Engineer: The target is the UPF0311 protein OB2597_07905 from Rhodobacterales, and the binder is a 92-residue minibinder.

Target sequence: MPVQVRTRPLFDLSLEVGPAHDMRGPDGTGRLIYHVTGGAFDGARLRGRVLPVSGDWVRAEAGFGRIDVRLMLETDGGALIYMRYEGINTLGPEHRARLAEGKPLDPESYYFRTAAHFETADEGCDWLNRVVAVGVGSRTPSGVEYAVHEVL

Starting design: SKLEFLRNLLLLFQGDPEEDFKIMVIAFKRYAKETGDPLVIRLLELLERIQKNPNEEDFKEFKKVFREYFSEVDESYAEYFFRQIRRQIKAN

A model of the two together, with the target as the first chain:
């Protein structure tokens, strides 16, 4: 019997994204790097803020983006956690137009999925060093959000 | 807030000058309607003029009004949006 992939909620994550350093070509493919200026994470075992030493090294492809996000998280108790995640985002021109109008997206009309790992020296958060997480990202008129789940 | 508007807008750019400019016009139409602010309405009018007839004079005025309205937002945002408009003007 094959092992089932099981997950449980780890935290919800929201990002404050600043201007990009945009090195894309005329066809819209290439590298762009966003500064992540802040954000928050909130879950049953972990909560705190995203520190402004964070960023997203996006590779824009034809019809989708590959994200490569590196965050410094700080818990309410002052623990530092490095989170790195990669993912695929298939948000297209029609979705971008709707967001520009302030309208919500159908979450099933695009694919926004991530895989993450963590590093920390904090004794209370040490268990994170041995966790793989997955996430579902959402674009809303107010920003970028993720539901992050621990793979069990 | 003014900062949230700029943050959410910059996330929508995809690297094609013409498409990115269309997105900017759409977003400023919504923002002008929501705020009713005369400076935002002026910014929209200038973007629409640049869209129809790319030119340096309207862009110079856009930069002036943009800095007036978004005066408390970090200058890096102004620089970013001005580069996007420049790309549109250069592409035409």
């Amino acid at each position: 019997m094959p092992v089932q992939v099981r997950t449980r909620p780890l935290f919800d994550l929201s990002l404050e994204v600043g201007p990009a350093h945009d090195m894309r070509g005329p066809d819209g493919t290439g590298r762009l790097i966003y500064h992540v200026t802040g954000g928050a994470f909130d879950g049953a075992r972990l909560r705190g803020r995203v520190l402004p030493v964070s960023g997203d090294w996006v590779r824009a492809e034809a019809g989708f983006g590959r994200i490569d996000v590196r965050l410094m998280l700080e818990t309410d108790g002052g623990a530092l956690i490095y989170m790195r995640y990669e993912g695929i985002n298939t948000l297209g021109p029609e979705h971008r137009a709707r967001l520009a109008e302030g309208k919500p997206l159908d979450p099933e009309s695009y694919y926004f999925r991530t895989a993450a790992h963590f590093e920390t020296a904090d004794e209370g958060c040490d268990w994170l060093n041995r966790v793989v997480a997955v996430g579902v990202g959402s674009r809303t008129p107010s920003g970028v959000e993720y539901a992050v789940h621990e793979v069990l | 807030s003014k900062l949230e508007f700029l943050r959410n807008l910059l996330l929508l750019f995809q690297g094609d000058p013409e498409e990115d400019f269309k997105i900017m016009v759409i977003a400023f139409k919504r923002y002008a309607k929501e705020t009713g602010d005369p400076l935002v309405i002026r910014l929209l009018e200038l973007l629409e003029r640049i869209q129809k007839n790319p030119n340096e004079e309207d862009f110079k005025e856009f930069k002036k009004v943009f800095r007036e309205y978004f005066s408390e937002v970090d200058e890096s945002y102004a620089e970013y949006f001005f580069r996007q408009i420049r790309r549109q003007i250069k592409a035409n």

How does it sit?

Analyst: All structures and outcomes here are computed, not measured. In the binder's helix 1, R7 forms a salt bridge with target E16, N8 hydrogen-bonds to the target backbone from P141 to G143, and L10, L11 and L12 make nonpolar contacts. Helix 2 lies against the target helix bearing R96, A97 and A100, while helix 5 covers the target loop around P19.

Engineer: The best design so far is the reference, and every edit is to the binder. What does the first step, L12F, do?

Analyst: It is predicted to bind more weakly, with no reliable pose. The helix 1 leucine rests against target R96, L99 and A100. A rigid ring may fit poorly there, but its contacts are unknown.

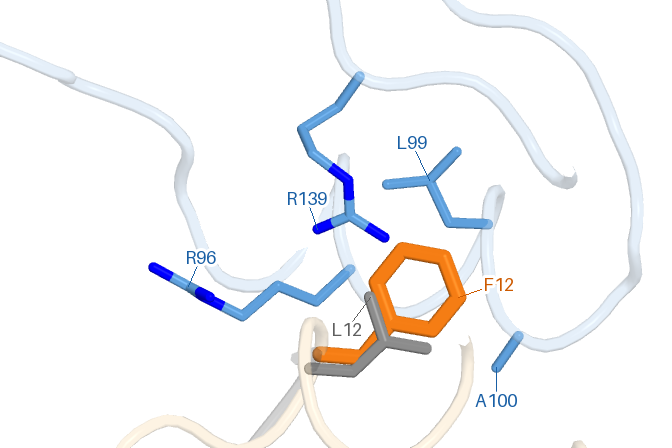
L12F, laid onto the earlier design's pose near target R96, L99, A100 and R139, with the old side chain gray, the new one orange and target residues blue. Throughout, dashed lines are the polar contacts of just the one model drawn; the discussion ignores those that don't recur across predictions.

Engineer: And R7H?

Analyst: The calculation disfavors it and cannot place the binder with confidence. Arginine pairs with target E16 and hydrogen-bonds to target T37. Histidine is shorter and mostly uncharged, though the cause remains uncertain without a pose.

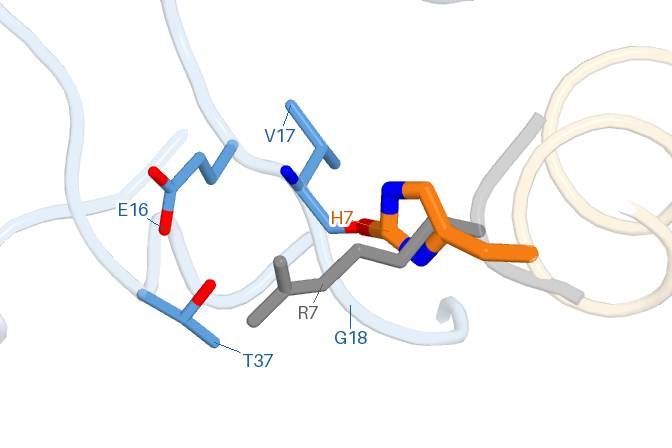
R7H beside target E16, V17, G18 and T37.

Engineer: What about L11R+Y77F?

Analyst: This is expected to be a weaker binder, again of uncertain placement. Binder L11 lies against target V17 and R139, so an arginine might meet repulsion. Binder Y77, over target G18 and P19, loses its hydroxyl. Either edit could be responsible.

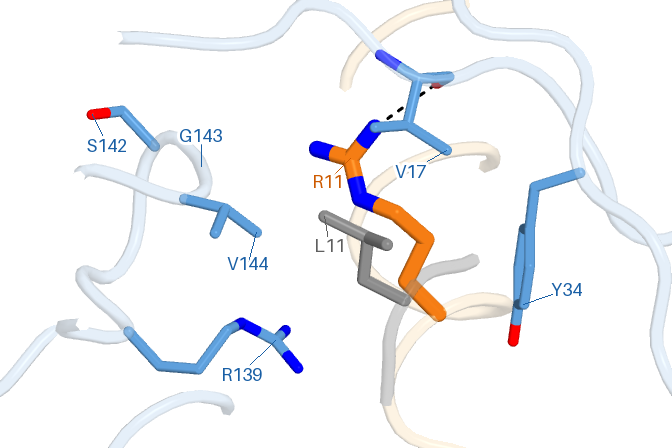
L11R among target V17, Y34, R139, S142, G143 and V144.

Engineer: How does N8T+I26S+S76L fare?

Analyst: It is computed to be unfavorable, and no trustworthy pose emerges. The edits remove the amide that bonds to the target backbone near P141, shrink a helix 2 side chain touching target A100 and E101, and enlarge one in helix 5 that grazes target P19. Their effects cannot be separated.

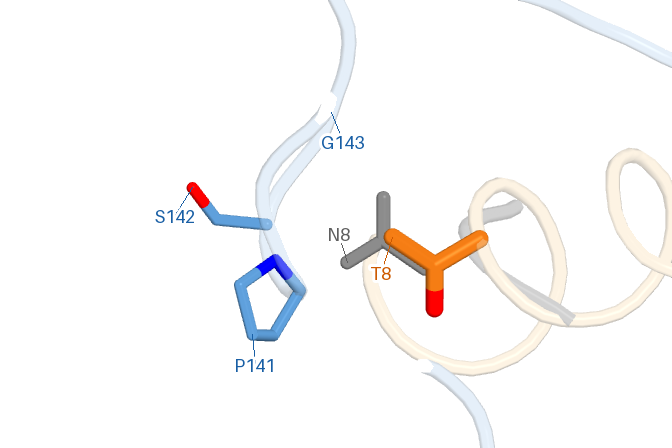
N8T next to target P141, S142 and G143.

Engineer: What happens with L10Q?

Analyst: It is predicted to bind much more tightly and becomes the reference. Leucine merely leans on target G18, P19 and Y34. Glutamine stays against the latter two and hydrogen-bonds to the backbone of target G18 and A20, although binder Y80 loses touch with target P19. The loop's exposed backbone apparently suits a polar partner.

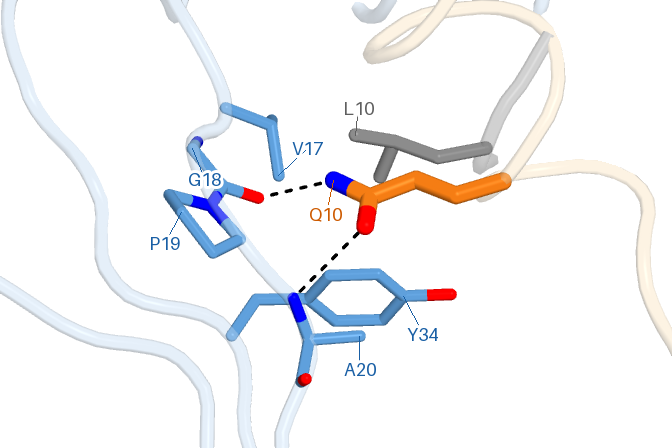
L10Q with target V17, G18, P19, A20 and Y34.

Engineer: And N8L+R30N?

Analyst: The pair is predicted to be deleterious. Leucine touches target P141 and S142 but cannot replace asparagine's hydrogen bond to the P141 backbone. In helix 2, binder N30 bonds to the backbone of target E101 instead of A100 and no longer reaches G102. This step alone cannot apportion the loss.

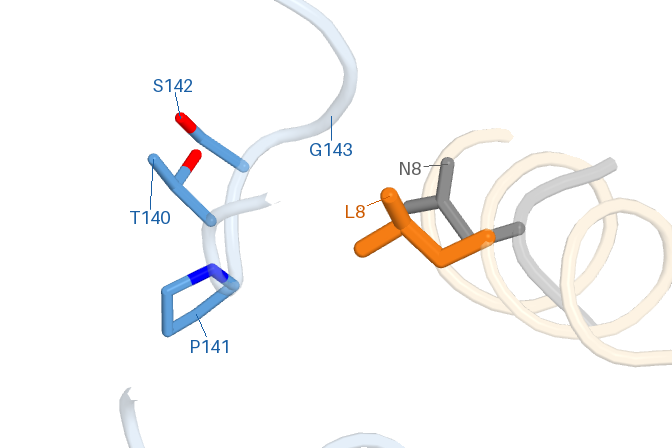
N8L near target T140, P141, S142 and G143.

Engineer: What comes of R7K+D16T+Q88F?

Analyst: The calculation strongly favors it, so all three edits enter the reference. Binder K7 gives up the salt bridge and only brushes target E16. Loop residue T16 skims target D27 and G28, and binder F88 makes no lasting contact. Elsewhere, binder E19 gains contact with target P93 and a salt bridge to R96, and the binder's G15 backbone bonds to target R24, while Q10 loses its bond to target A20. Removing a negative charge near target D27 might help, but no edit is isolated.

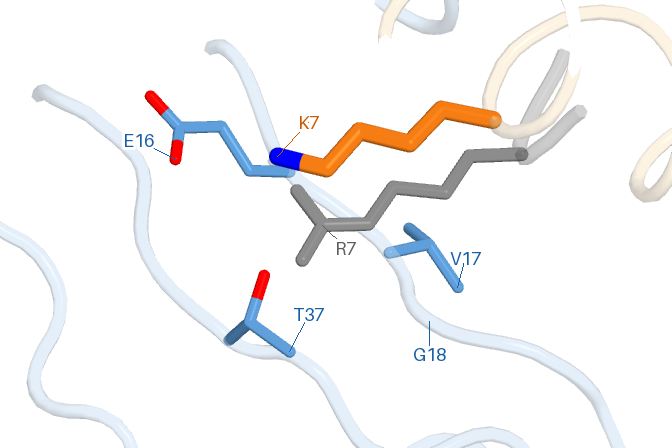
R7K alongside target E16, V17, G18 and T37.

Engineer: How about F13H+E19Q+I26L?

Analyst: Weaker binding is predicted. Binder H13 keeps the loop's backbone bond to target R24. Neutral Q19 still touches target P93 but loses the salt bridge to R96, and binder L26 lets go of target A100. Either loss could matter.

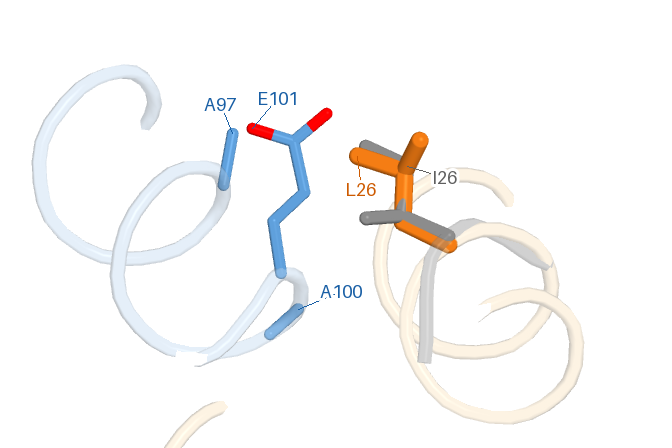
I26L facing target A97, A100 and E101.

Engineer: And N8D+E19P+I26K?

Analyst: That is expected to be a much weaker binder. Binder D8 loses the bond to target P141, though its backbone bonds to R139. Proline at binder position 19 abandons target P93 and R96. Binder K26 trades packing against the target helix for a salt bridge with E101, which seemingly cannot offset the combined losses.

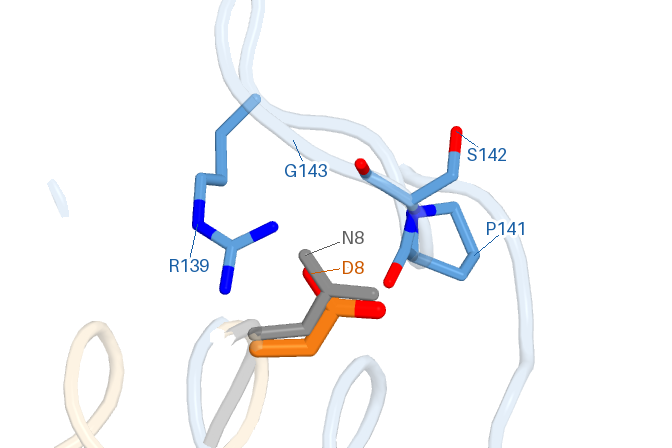
N8D with target R139, P141, S142 and G143.

Engineer: What does R30N do alone?

Analyst: It is predicted to be neutral, and the reference stays. Asparagine keeps contact with target E101 but loses the bond to the A100 backbone and the contact with G102, so those appear dispensable. That points to N8L as the likelier liability in the earlier pair, although the reference has since changed.

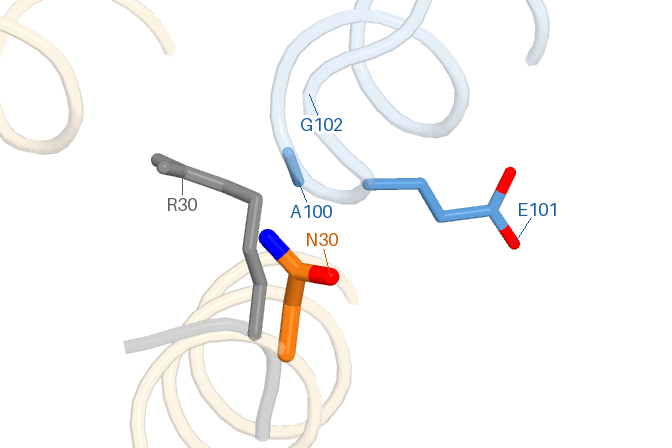
R30N by target A100, E101 and G102.

Engineer: What about G15N+R83N?

Analyst: The calculation strongly disfavors it. Binder N15 keeps the backbone bond to target R24 and adds contact with P93, but N83 in helix 5 no longer reaches target D22. Binder L12 and E19 also lose their polar links to target R96. The loop may need glycine's flexibility, or the lost D22 contact may be the cost.

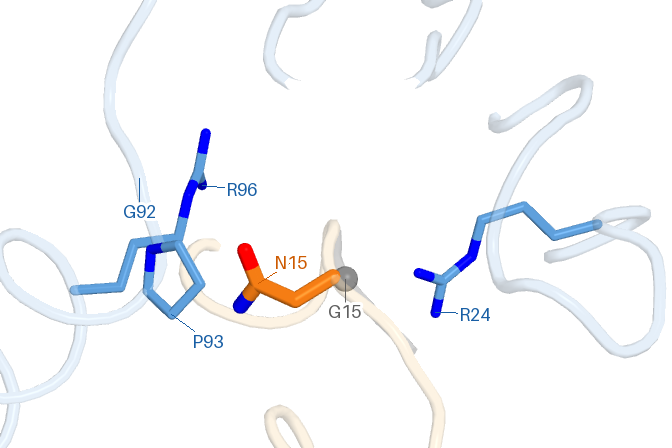
G15N amid target R24, G92, P93 and R96.

Engineer: How does K7Q+R83H compare?

Analyst: It is computed to be favorable and is carried forward as the reference. Binder Q7 only grazes target V17. Binder H83 keeps arginine's contact with target D22 and adds a hydrogen bond, while neighboring Q84 loses its bonds to target D22 and R24. Histidine's bond is a plausible contributor, but the edits share the result.

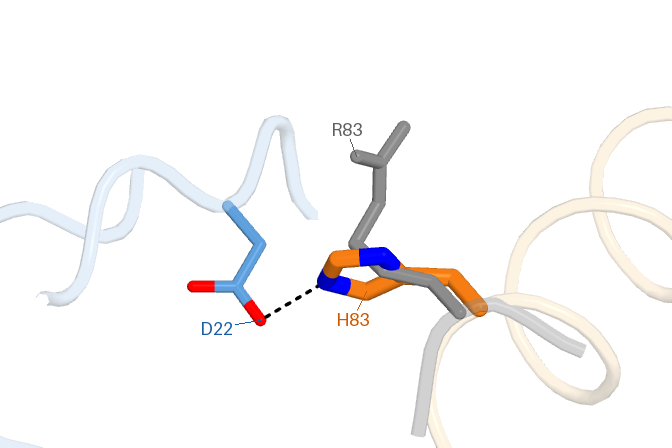
R83H and target D22.

Engineer: And Q10R?

Analyst: It is predicted to bind far more weakly. In this reference, glutamine bonds to the backbone of target V17 and G18. Arginine keeps the G18 bond and lies along G18 and P19, but loses V17. A neutral amide, which both donates and accepts hydrogen bonds, probably matches this backbone better than a long, charged donor.

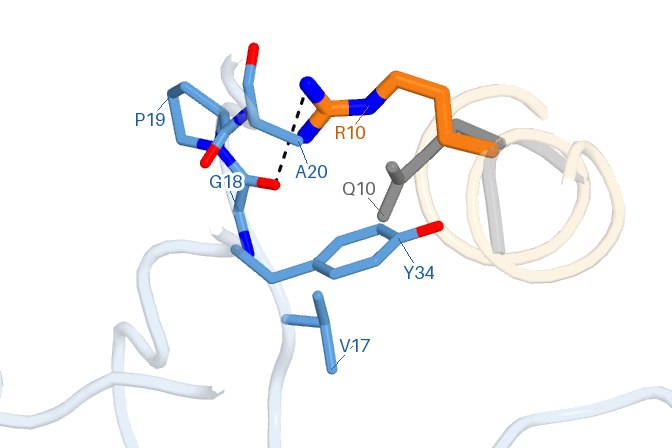
Q10R near target V17, G18, P19, A20 and Y34.

Engineer: What is the result of L12E+R87E?

Analyst: It is computed to be highly unfavorable. Binder E12 gains a salt bridge with target R139 and still touches L99, but loses leucine's packing against R96 and A100. In helix 5, E87 removes a positive charge near target R24 yet finds no stable partner. The charges look sensible, so lost nonpolar packing is a likely, though unisolated, cause.

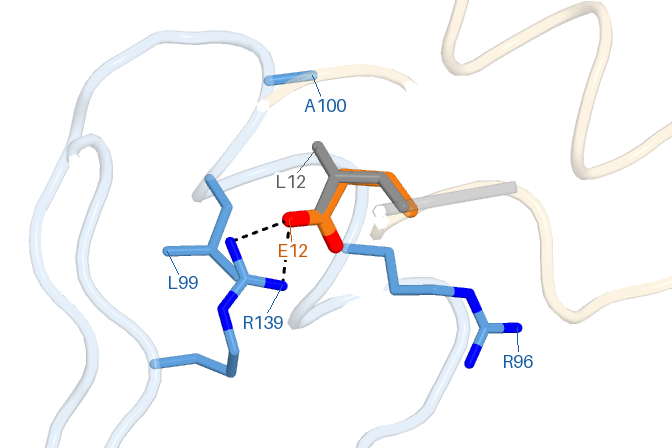
L12E among target R96, L99, A100 and R139.

Engineer: And F13L+R87M?

Analyst: This is expected to be a weaker binder. Binder L13 retains the backbone bond to target R24, and M87 removes the nearby positive charge while just brushing target G25 and P26. Those contacts do not explain the result, though elsewhere binder Q10 loses its bond to target V17 and Y80 slips off target P19.

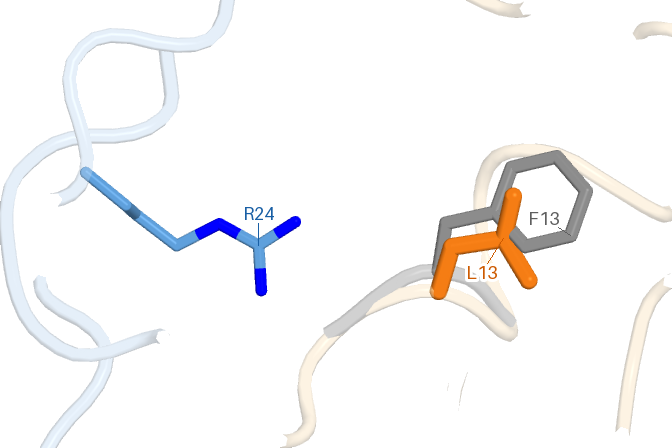
F13L beside target R24.

Engineer: What about L12Y+P17F?

Analyst: It is predicted to be strongly deleterious. Binder Y12 adds hydrogen bonds to the backbone of target L99 and P141 but stops packing against R96. In helix 2, F17 settles onto target G25 and P26. Meanwhile the binder loses its Q14 bond to target Y34, E19 contact with target P93 and H83 bond to target D22. The added bulk may shift the wider interface.

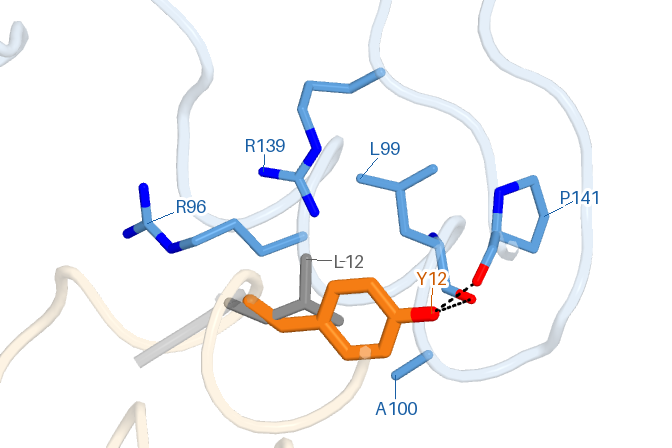
L12Y with target R96, L99, A100, R139 and P141.

Engineer: Which design is best overall?

Analyst: The one carrying R7Q+L10Q+D16T+R83H+Q88F. It is predicted to bind much more tightly than the start, with a confidently modelled interface.

Final design: SKLEFLQNLQLLFQGTPEEDFKIMVIAFKRYAKETGDPLVIRLLELLERIQKNPNEEDFKEFKKVFREYFSEVDESYAEYFFHQIRRFIKAN

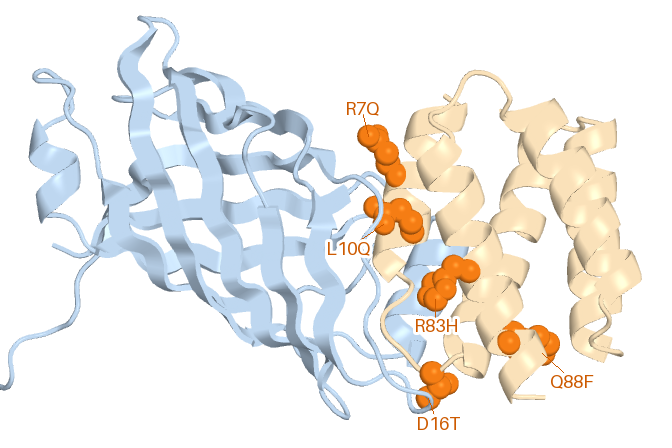
The whole final complex, with the target pale blue, the binder pale orange and side chains that differ from the start as orange spheres.

Engineer: What does this target want from a binder?

Analyst: Most clearly, the predictions favor glutamine at binder position 10, bonding to the target backbone around G18, over leucine or arginine. They favor leucine at 12 against target R96, L99 and A100, as every aromatic or acidic replacement falls behind.

From combined edits, they more tentatively favor binder N8 for the target P141 backbone, L11 against target V17 and Y34, and F13 and G15 in the loop that bonds to target R24. The same goes for acidic E19 opposite target R96, nonpolar I26 against the target helix, and H83 bonding to target D22. Binder position 30 tolerates asparagine, and position 7 can do without its salt bridge.

What they disfavor is extra bulk at binder position 12, and trading nonpolar packing along the target helix for new salt bridges.